User: The target is a glutaredoxin domain-containing protein from Shewanella, possibly just one domain of it.

Target sequence: MKEDNVKKIFILCVLFAIYQNWPLFPKKYDQTNEVVLYATDWCGYCEKARVFFDKNNIAYTEFDIEKSAEGRRRYENLGGDSIPLLDINGSIIRGYNERKMAQQLYEKR

Starting binder, a 70-residue minibinder: GPDDEPVPEIDRRSALAMADRVFEDYGDRMSDDELVAEIRRRADRFMPGLFRRLEPAIRERLRRRRAAAA

Modelled complex:
Amino acid sequence: MKEDNVKKIFILCVLFAIYQNWPLFPKKYDQTNEVVLYATDWCGYCEKARVFFDKNNIAYTEFDIEKSAEGRRRYENLGGDSIPLLDINGSIIRGYNERKMAQQLYEKR
Amino acid sequence: GPDDEPVPEIDRRSALAMADRVFEDYGDRMSDDELVAEIRRRADRFMPGLFRRLEPAIRERLRRRRAAAA
């Protein structure tokens, strides 16, 4: 192999190693969050919440409060006065509020 | 006054989607007046103060759905 080809292969290996260790998609939010969404299938603000979580790669558990008896029970135990209702790491957010949602996701607790 | 403010489009869409859901679940065994009563109960809980302004749109939506199902 010519010296120029050895250099090209070495450079590509270095770039590949850098690429493998480069954070391509830095996480904005901690993936260990515990998120529960209480929602319905007709609620527009519930859909905004789903889009926010999906866009930010946030895993969540969803309960439909009209179709799920467990979802309805949990929702009522939390006061049951708004939709969506979000439980983010134990903090209850009543209605769609992107600022409060983001704050709780950054805090991890 | 409060009736002068437009209903937010997201709330209007939610109310019409709720009407569709109630029709899908109960349209074969409830009259439109009964469906409206059920929709009002849910709207008063989740969109307080808006049902009065949305009722004409809700009734028109139910009329269209029932005609399409006939």

Where does the binder sit?

Model: On a site of loops and helices around the target's W42, G44 and Y45. The binder's first helix lays I10 against target G44, Y45 and K48, and A17 and M18 against W42. Its second helix sets F46 among target W42, I65, Y75 and I83. Binder R21, R42 and R45 form salt bridges with target D41, E66 and E76, respectively. All structures and binding outcomes here are computed from predicted complexes, not measured.

User: Each round makes swaps in the binder, starting from the running best. What does M18->F do?

Model: It is computed to be unfavorable. Methionine rests against target W42 from the first helix, while the phenylalanine variant has no reliable pose. A rigid ring may fit poorly where a flexible chain can adapt.

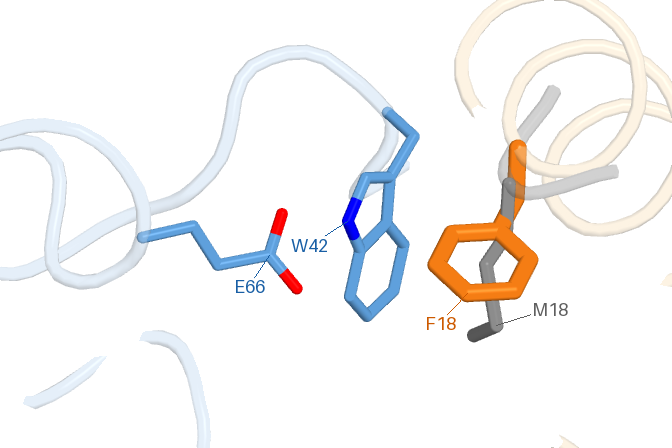
M18->F laid onto the earlier pose near target W42 and E66, with the old side chain gray, the new one orange and target residues blue. Dashes in these pictures mark polar contacts in a single prediction; the discussion ignores those that don't recur across predictions.

User: What about F46->K?

Model: This also comes out unfavorable in the prediction. Phenylalanine nestles among target W42, I65, Y75 and I83, and with lysine the binder cannot be placed with confidence. Burying a charge among those largely nonpolar side chains is probably costly.

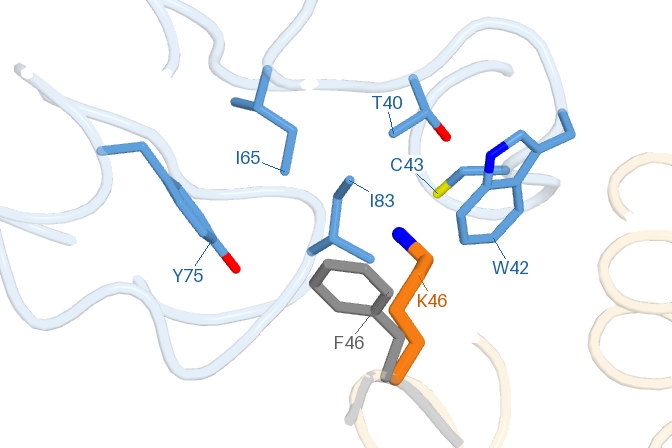
F46->K laid onto the earlier pose, with target W42, I65, Y75 and I83.

User: And F46->I?

Model: The computed effect is unfavorable, again without a dependable pose. Isoleucine is nonpolar but shorter and branched. Taken with lysine, this suggests that the target's pocket needs the size and flat shape of the ring as well as its greasiness.

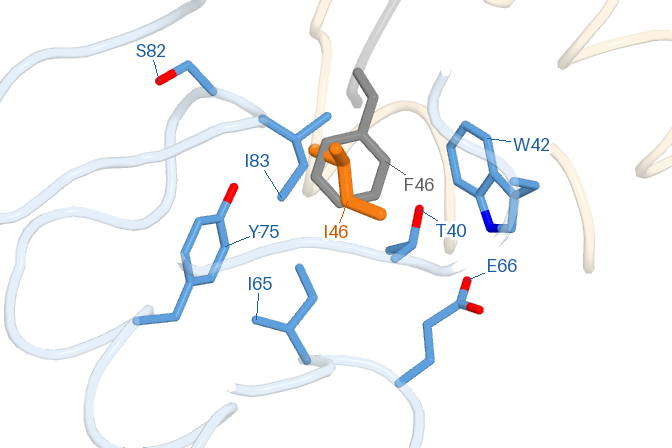
F46->I among target W42, I65, Y75 and I83.

User: How do D4->N and V7->E fare together?

Model: The pair is computed to be strongly favorable and becomes the running best. Neither loop position had a steady contact before. Now N4 lies against target Y45 and G95 and hydrogen-bonds to the backbone of Y96, while E7 hydrogen-bonds through its backbone to target Y45 and forms a salt bridge with K48.

The pose shifts too. Binder D11 gains a hydrogen bond to target Y45, binder F46 makes a backbone-to-backbone bond with target I83, and binder M47 meets target W42. Anchoring the loop plausibly helps, but neither swap can be credited alone.

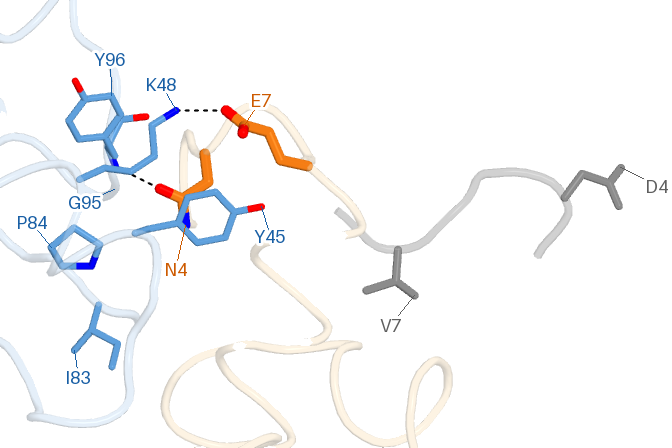
D4->N and V7->E with the old binder laid onto the new pose, near target Y45, K48, G95 and Y96.

User: What happens with R21->E?

Model: It is computed to be strongly unfavorable. Arginine on the first helix pairs with target D41, and the glutamate variant yields no trustworthy pose. The likely cause is that an attraction becomes a repulsion between two acids.

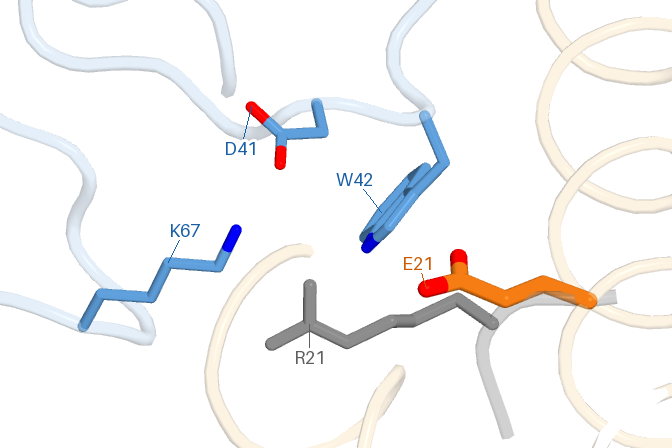
R21->E beside target D41, W42 and K67.

User: And R42->H?

Model: The prediction is very unfavorable here too. This second-helix arginine forms a salt bridge with target E66, and with histidine the placement becomes uncertain. Being shorter and mostly uncharged, histidine probably cannot maintain that pairing.

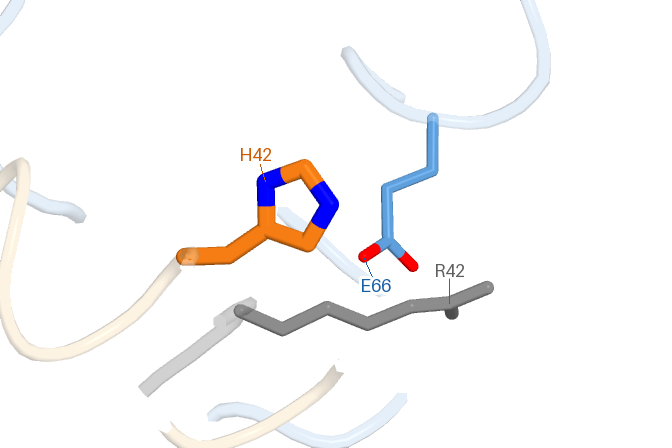
R42->H laid onto the earlier pose, with target E66.

User: How about M47->Q?

Model: That swap is computed to be highly unfavorable. Methionine, in the loop after the second helix, leans on target W42 and Y45. Glutamine gives no convincing pose despite its similar length, perhaps because a polar amide suits those aromatic surfaces poorly.

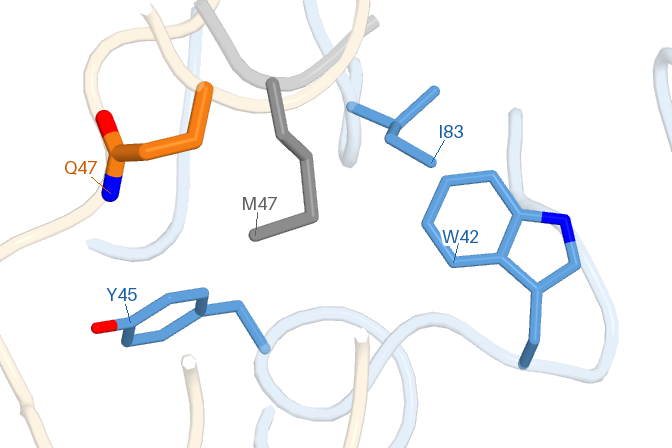
M47->Q laid onto the earlier pose, near target W42, Y45 and I83.

User: What does I10->W give?

Model: A strongly unfavorable computed result. Tryptophan touches the same target residues as isoleucine: G44, Y45 and K48. Elsewhere, binder M47 loses contact with target W42 while binder R21 gains it. The bulky ring may disturb how the binder seats, though the contacts alone don't explain so large a drop.

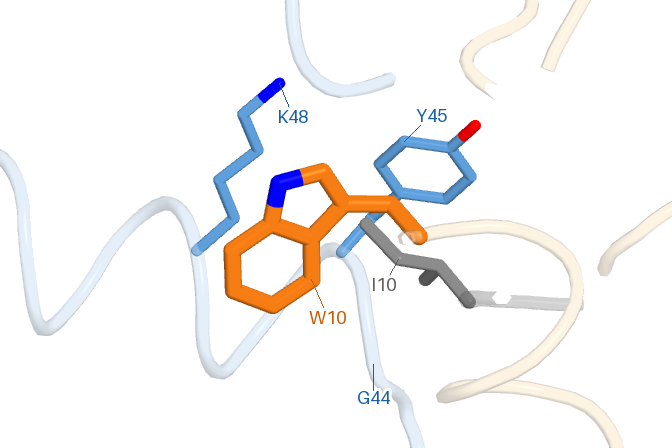
I10->W against target G44, Y45 and K48.

User: And M18->Q?

Model: It is predicted to be very unfavorable. Methionine's contact with target W42 gives way to a complex with no settled pose. Glutamine is flexible but polar, so together with phenylalanine it suggests that both shape and nonpolar character matter here.

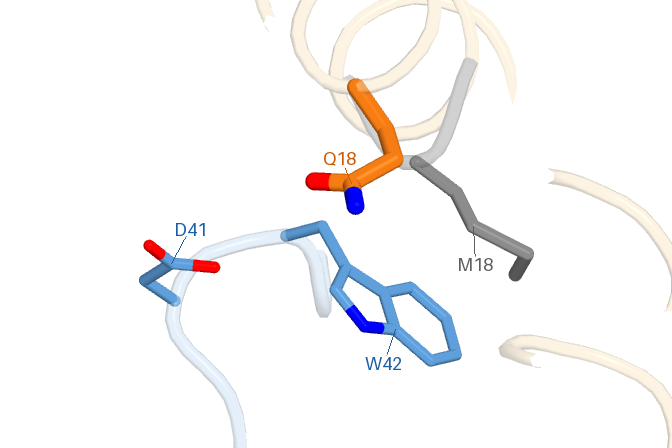
M18->Q beside target D41 and W42.

User: What about D3->L?

Model: The computed outcome is strongly unfavorable. In the binder's opening loop, aspartate makes a backbone-to-backbone hydrogen bond with target R94 and a salt bridge with K100. Leucine loses both and only grazes target S82, R94, G95 and Y96. Binder E5 gains a backbone hydrogen bond to target Y45, apparently too little to compensate.

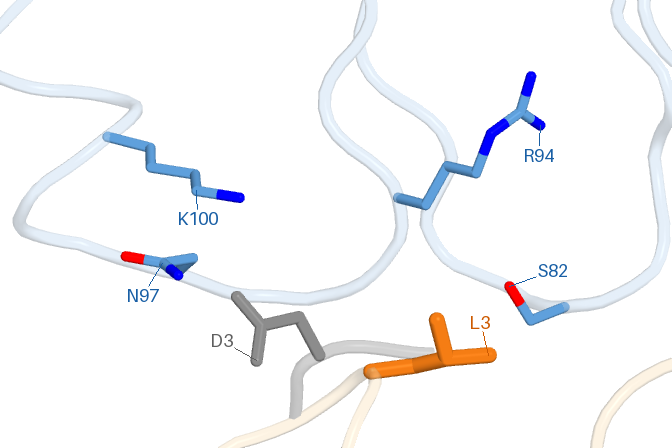
D3->L near target S82, R94 and K100.

User: And P6->K combined with R21->E?

Model: Together they are computed to be highly unfavorable. Loop residue P6 only brushes target Y45, R21 holds the bridge to target D41, and the double variant has no reliable pose. R21->E does similar damage alone, so this says little about lysine except that it offers no rescue.

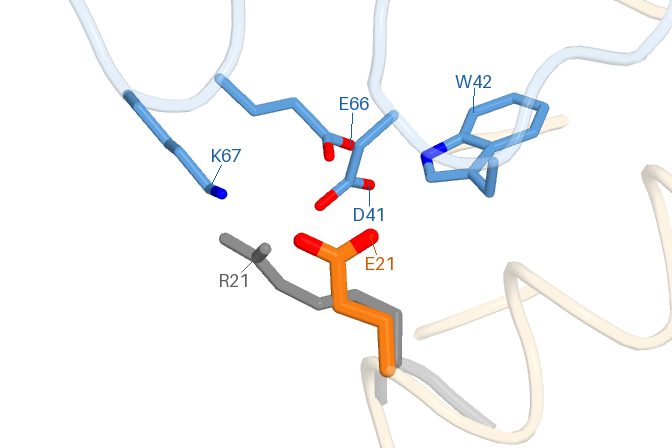
R21->E laid onto the earlier pose, with target D41, W42, E66 and K67.

User: How does D3->Y do?

Model: It is computed to be strongly favorable, and the running best now carries it. Tyrosine gives up aspartate's links to target R94 and K100, but hydrogen-bonds to target D81 and lies against D81, S82 and R94. Binder N4 also gains a hydrogen bond to the backbone of target I83, and binder E7 settles against target Y45.

The salt bridge is therefore replaceable. Tyrosine seems to repay the loss with a broad ring and a polar tip, both of which leucine lacks.

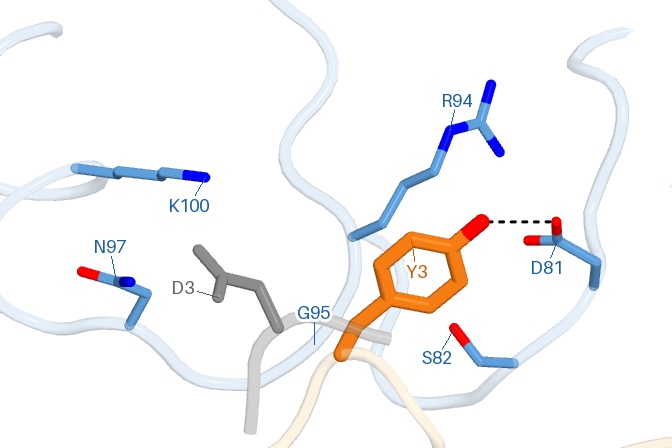
D3->Y near target D81, S82, R94 and K100.

User: What does M18->L do?

Model: The prediction is favorable, and L18 joins the running best. Leucine rests on target W42 just as methionine does, so the contacts don't explain the gain. It may be that leucine, which is nonpolar unlike glutamine and smaller than phenylalanine, fits with less flexibility to give up than methionine.

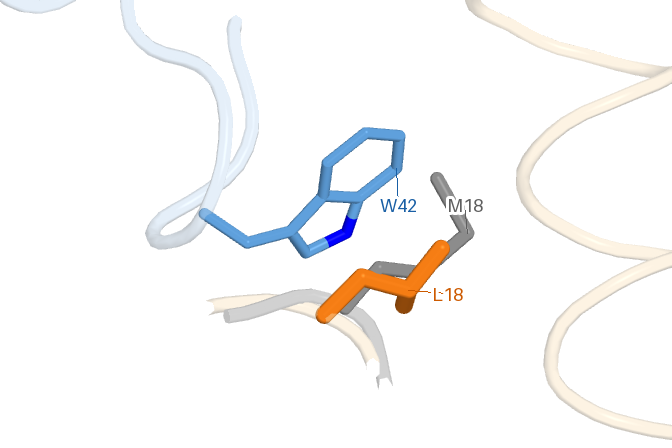
M18->L against target W42.

User: And S14->T?

Model: This is computed to be about neutral, so serine stays. Both residues hydrogen-bond from the first helix to the backbone of target G44. Threonine adds contact with target W42, while binder R21 comes near the like-charged target K67. The shared hydroxyl is probably what counts.

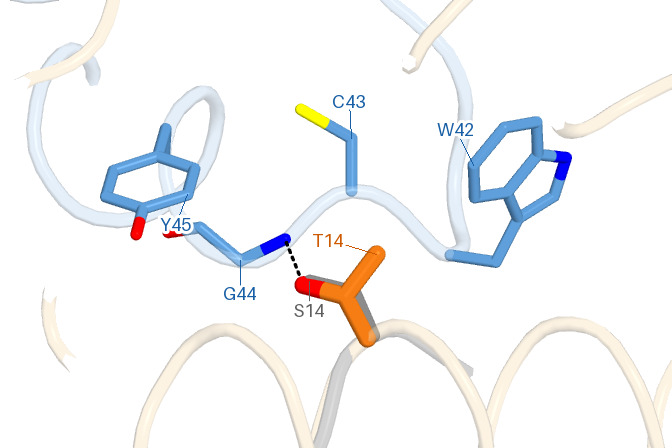
S14->T beside target W42, G44 and Y45.

User: What about E7->R?

Model: The computed result is essentially unchanged, and glutamate is kept. Arginine loses the salt bridge with target K48 but retains both the backbone hydrogen bond and the packing with target Y45. Since reversing the charge is tolerated, the Y45 contacts appear to matter more than the bridge.

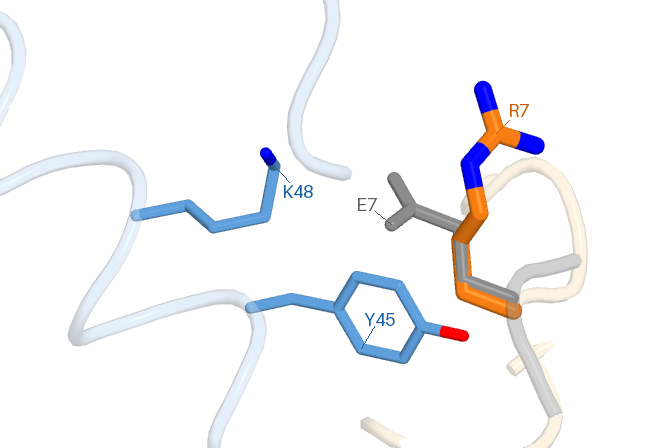
E7->R near target Y45 and K48.

User: And M47->I?

Model: It is computed to be unfavorable. Methionine by now reaches target W42, Y45 and I83, whereas isoleucine keeps only W42 and I83. Binder D11 also loses its hydrogen bond and packing with target Y45. With the glutamine result, this suggests the position needs both length and nonpolar character.

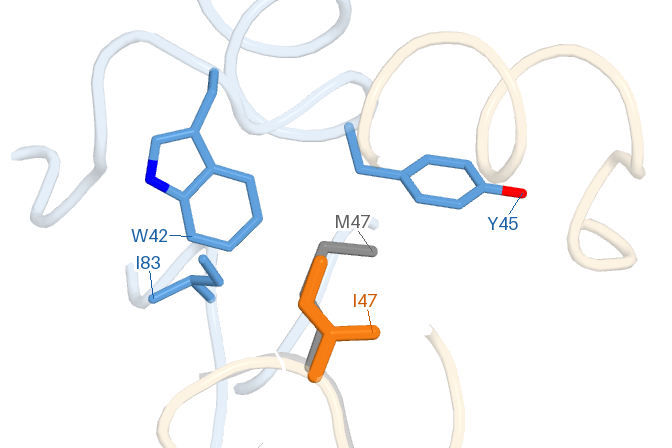
M47->I among target W42, Y45 and I83.

User: How do I10->A and P48->Q fare?

Model: The combination is predicted to be strongly unfavorable. Binder I10 covers target G44, Y45 and K48, while the binder's loop residue P48 only skims target D81 and S82. The variant has no dependable pose. Alanine may leave a gap, or losing proline may loosen the loop, and the two effects cannot be separated.

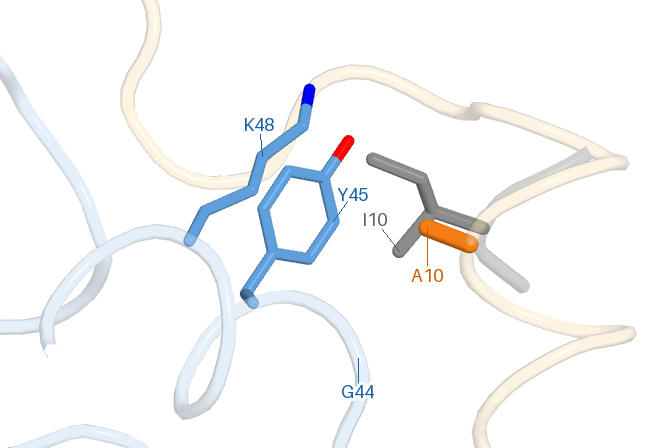
I10->A beside target G44, Y45 and K48.

User: Which design is best overall?

Model: The one carrying D3->Y, D4->N, V7->E and M18->L. It is computed to be far more favorable than the start, with a confidently predicted interface.

Its sequence: GPYNEPEPEIDRRSALALADRVFEDYGDRMSDDELVAEIRRRADRFMPGLFRRLEPAIRERLRRRRAAAA

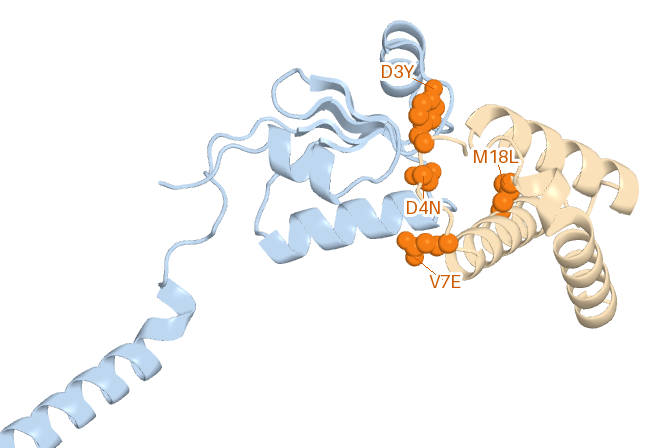
The whole final complex, with the target pale blue, the binder pale orange and the side chains that differ from the start as orange spheres.

User: So what does this target want from a binder?

Model: The predictions favor well-fitted nonpolar side chains around the target's W42 and Y45. On the binder, that means leucine at 18, methionine at 47, isoleucine at 10, and phenylalanine at 46 reaching toward target I65, Y75 and I83.

Around that core, they favor arginines at binder 21 and 42, facing target D41 and E66. Binder R45 pairs with target E76 and binder D11 hydrogen-bonds to target Y45, though neither is tested by a swap. Serine or threonine serves at binder 14, bonding to the backbone of target G44.

They also favor an anchored opening loop: tyrosine at binder 3 against target D81, S82 and R94, asparagine at 4 bonding to the target's backbone, and a residue at 7 that lies along target Y45, with either charge tolerated.

The binder changes to avoid, by these predictions, are large rings at 10 or 18, glutamine at 18 or 47, lysine at 46, isoleucine at 46 or 47, leucine at 3, an acid at 21 and histidine at 42.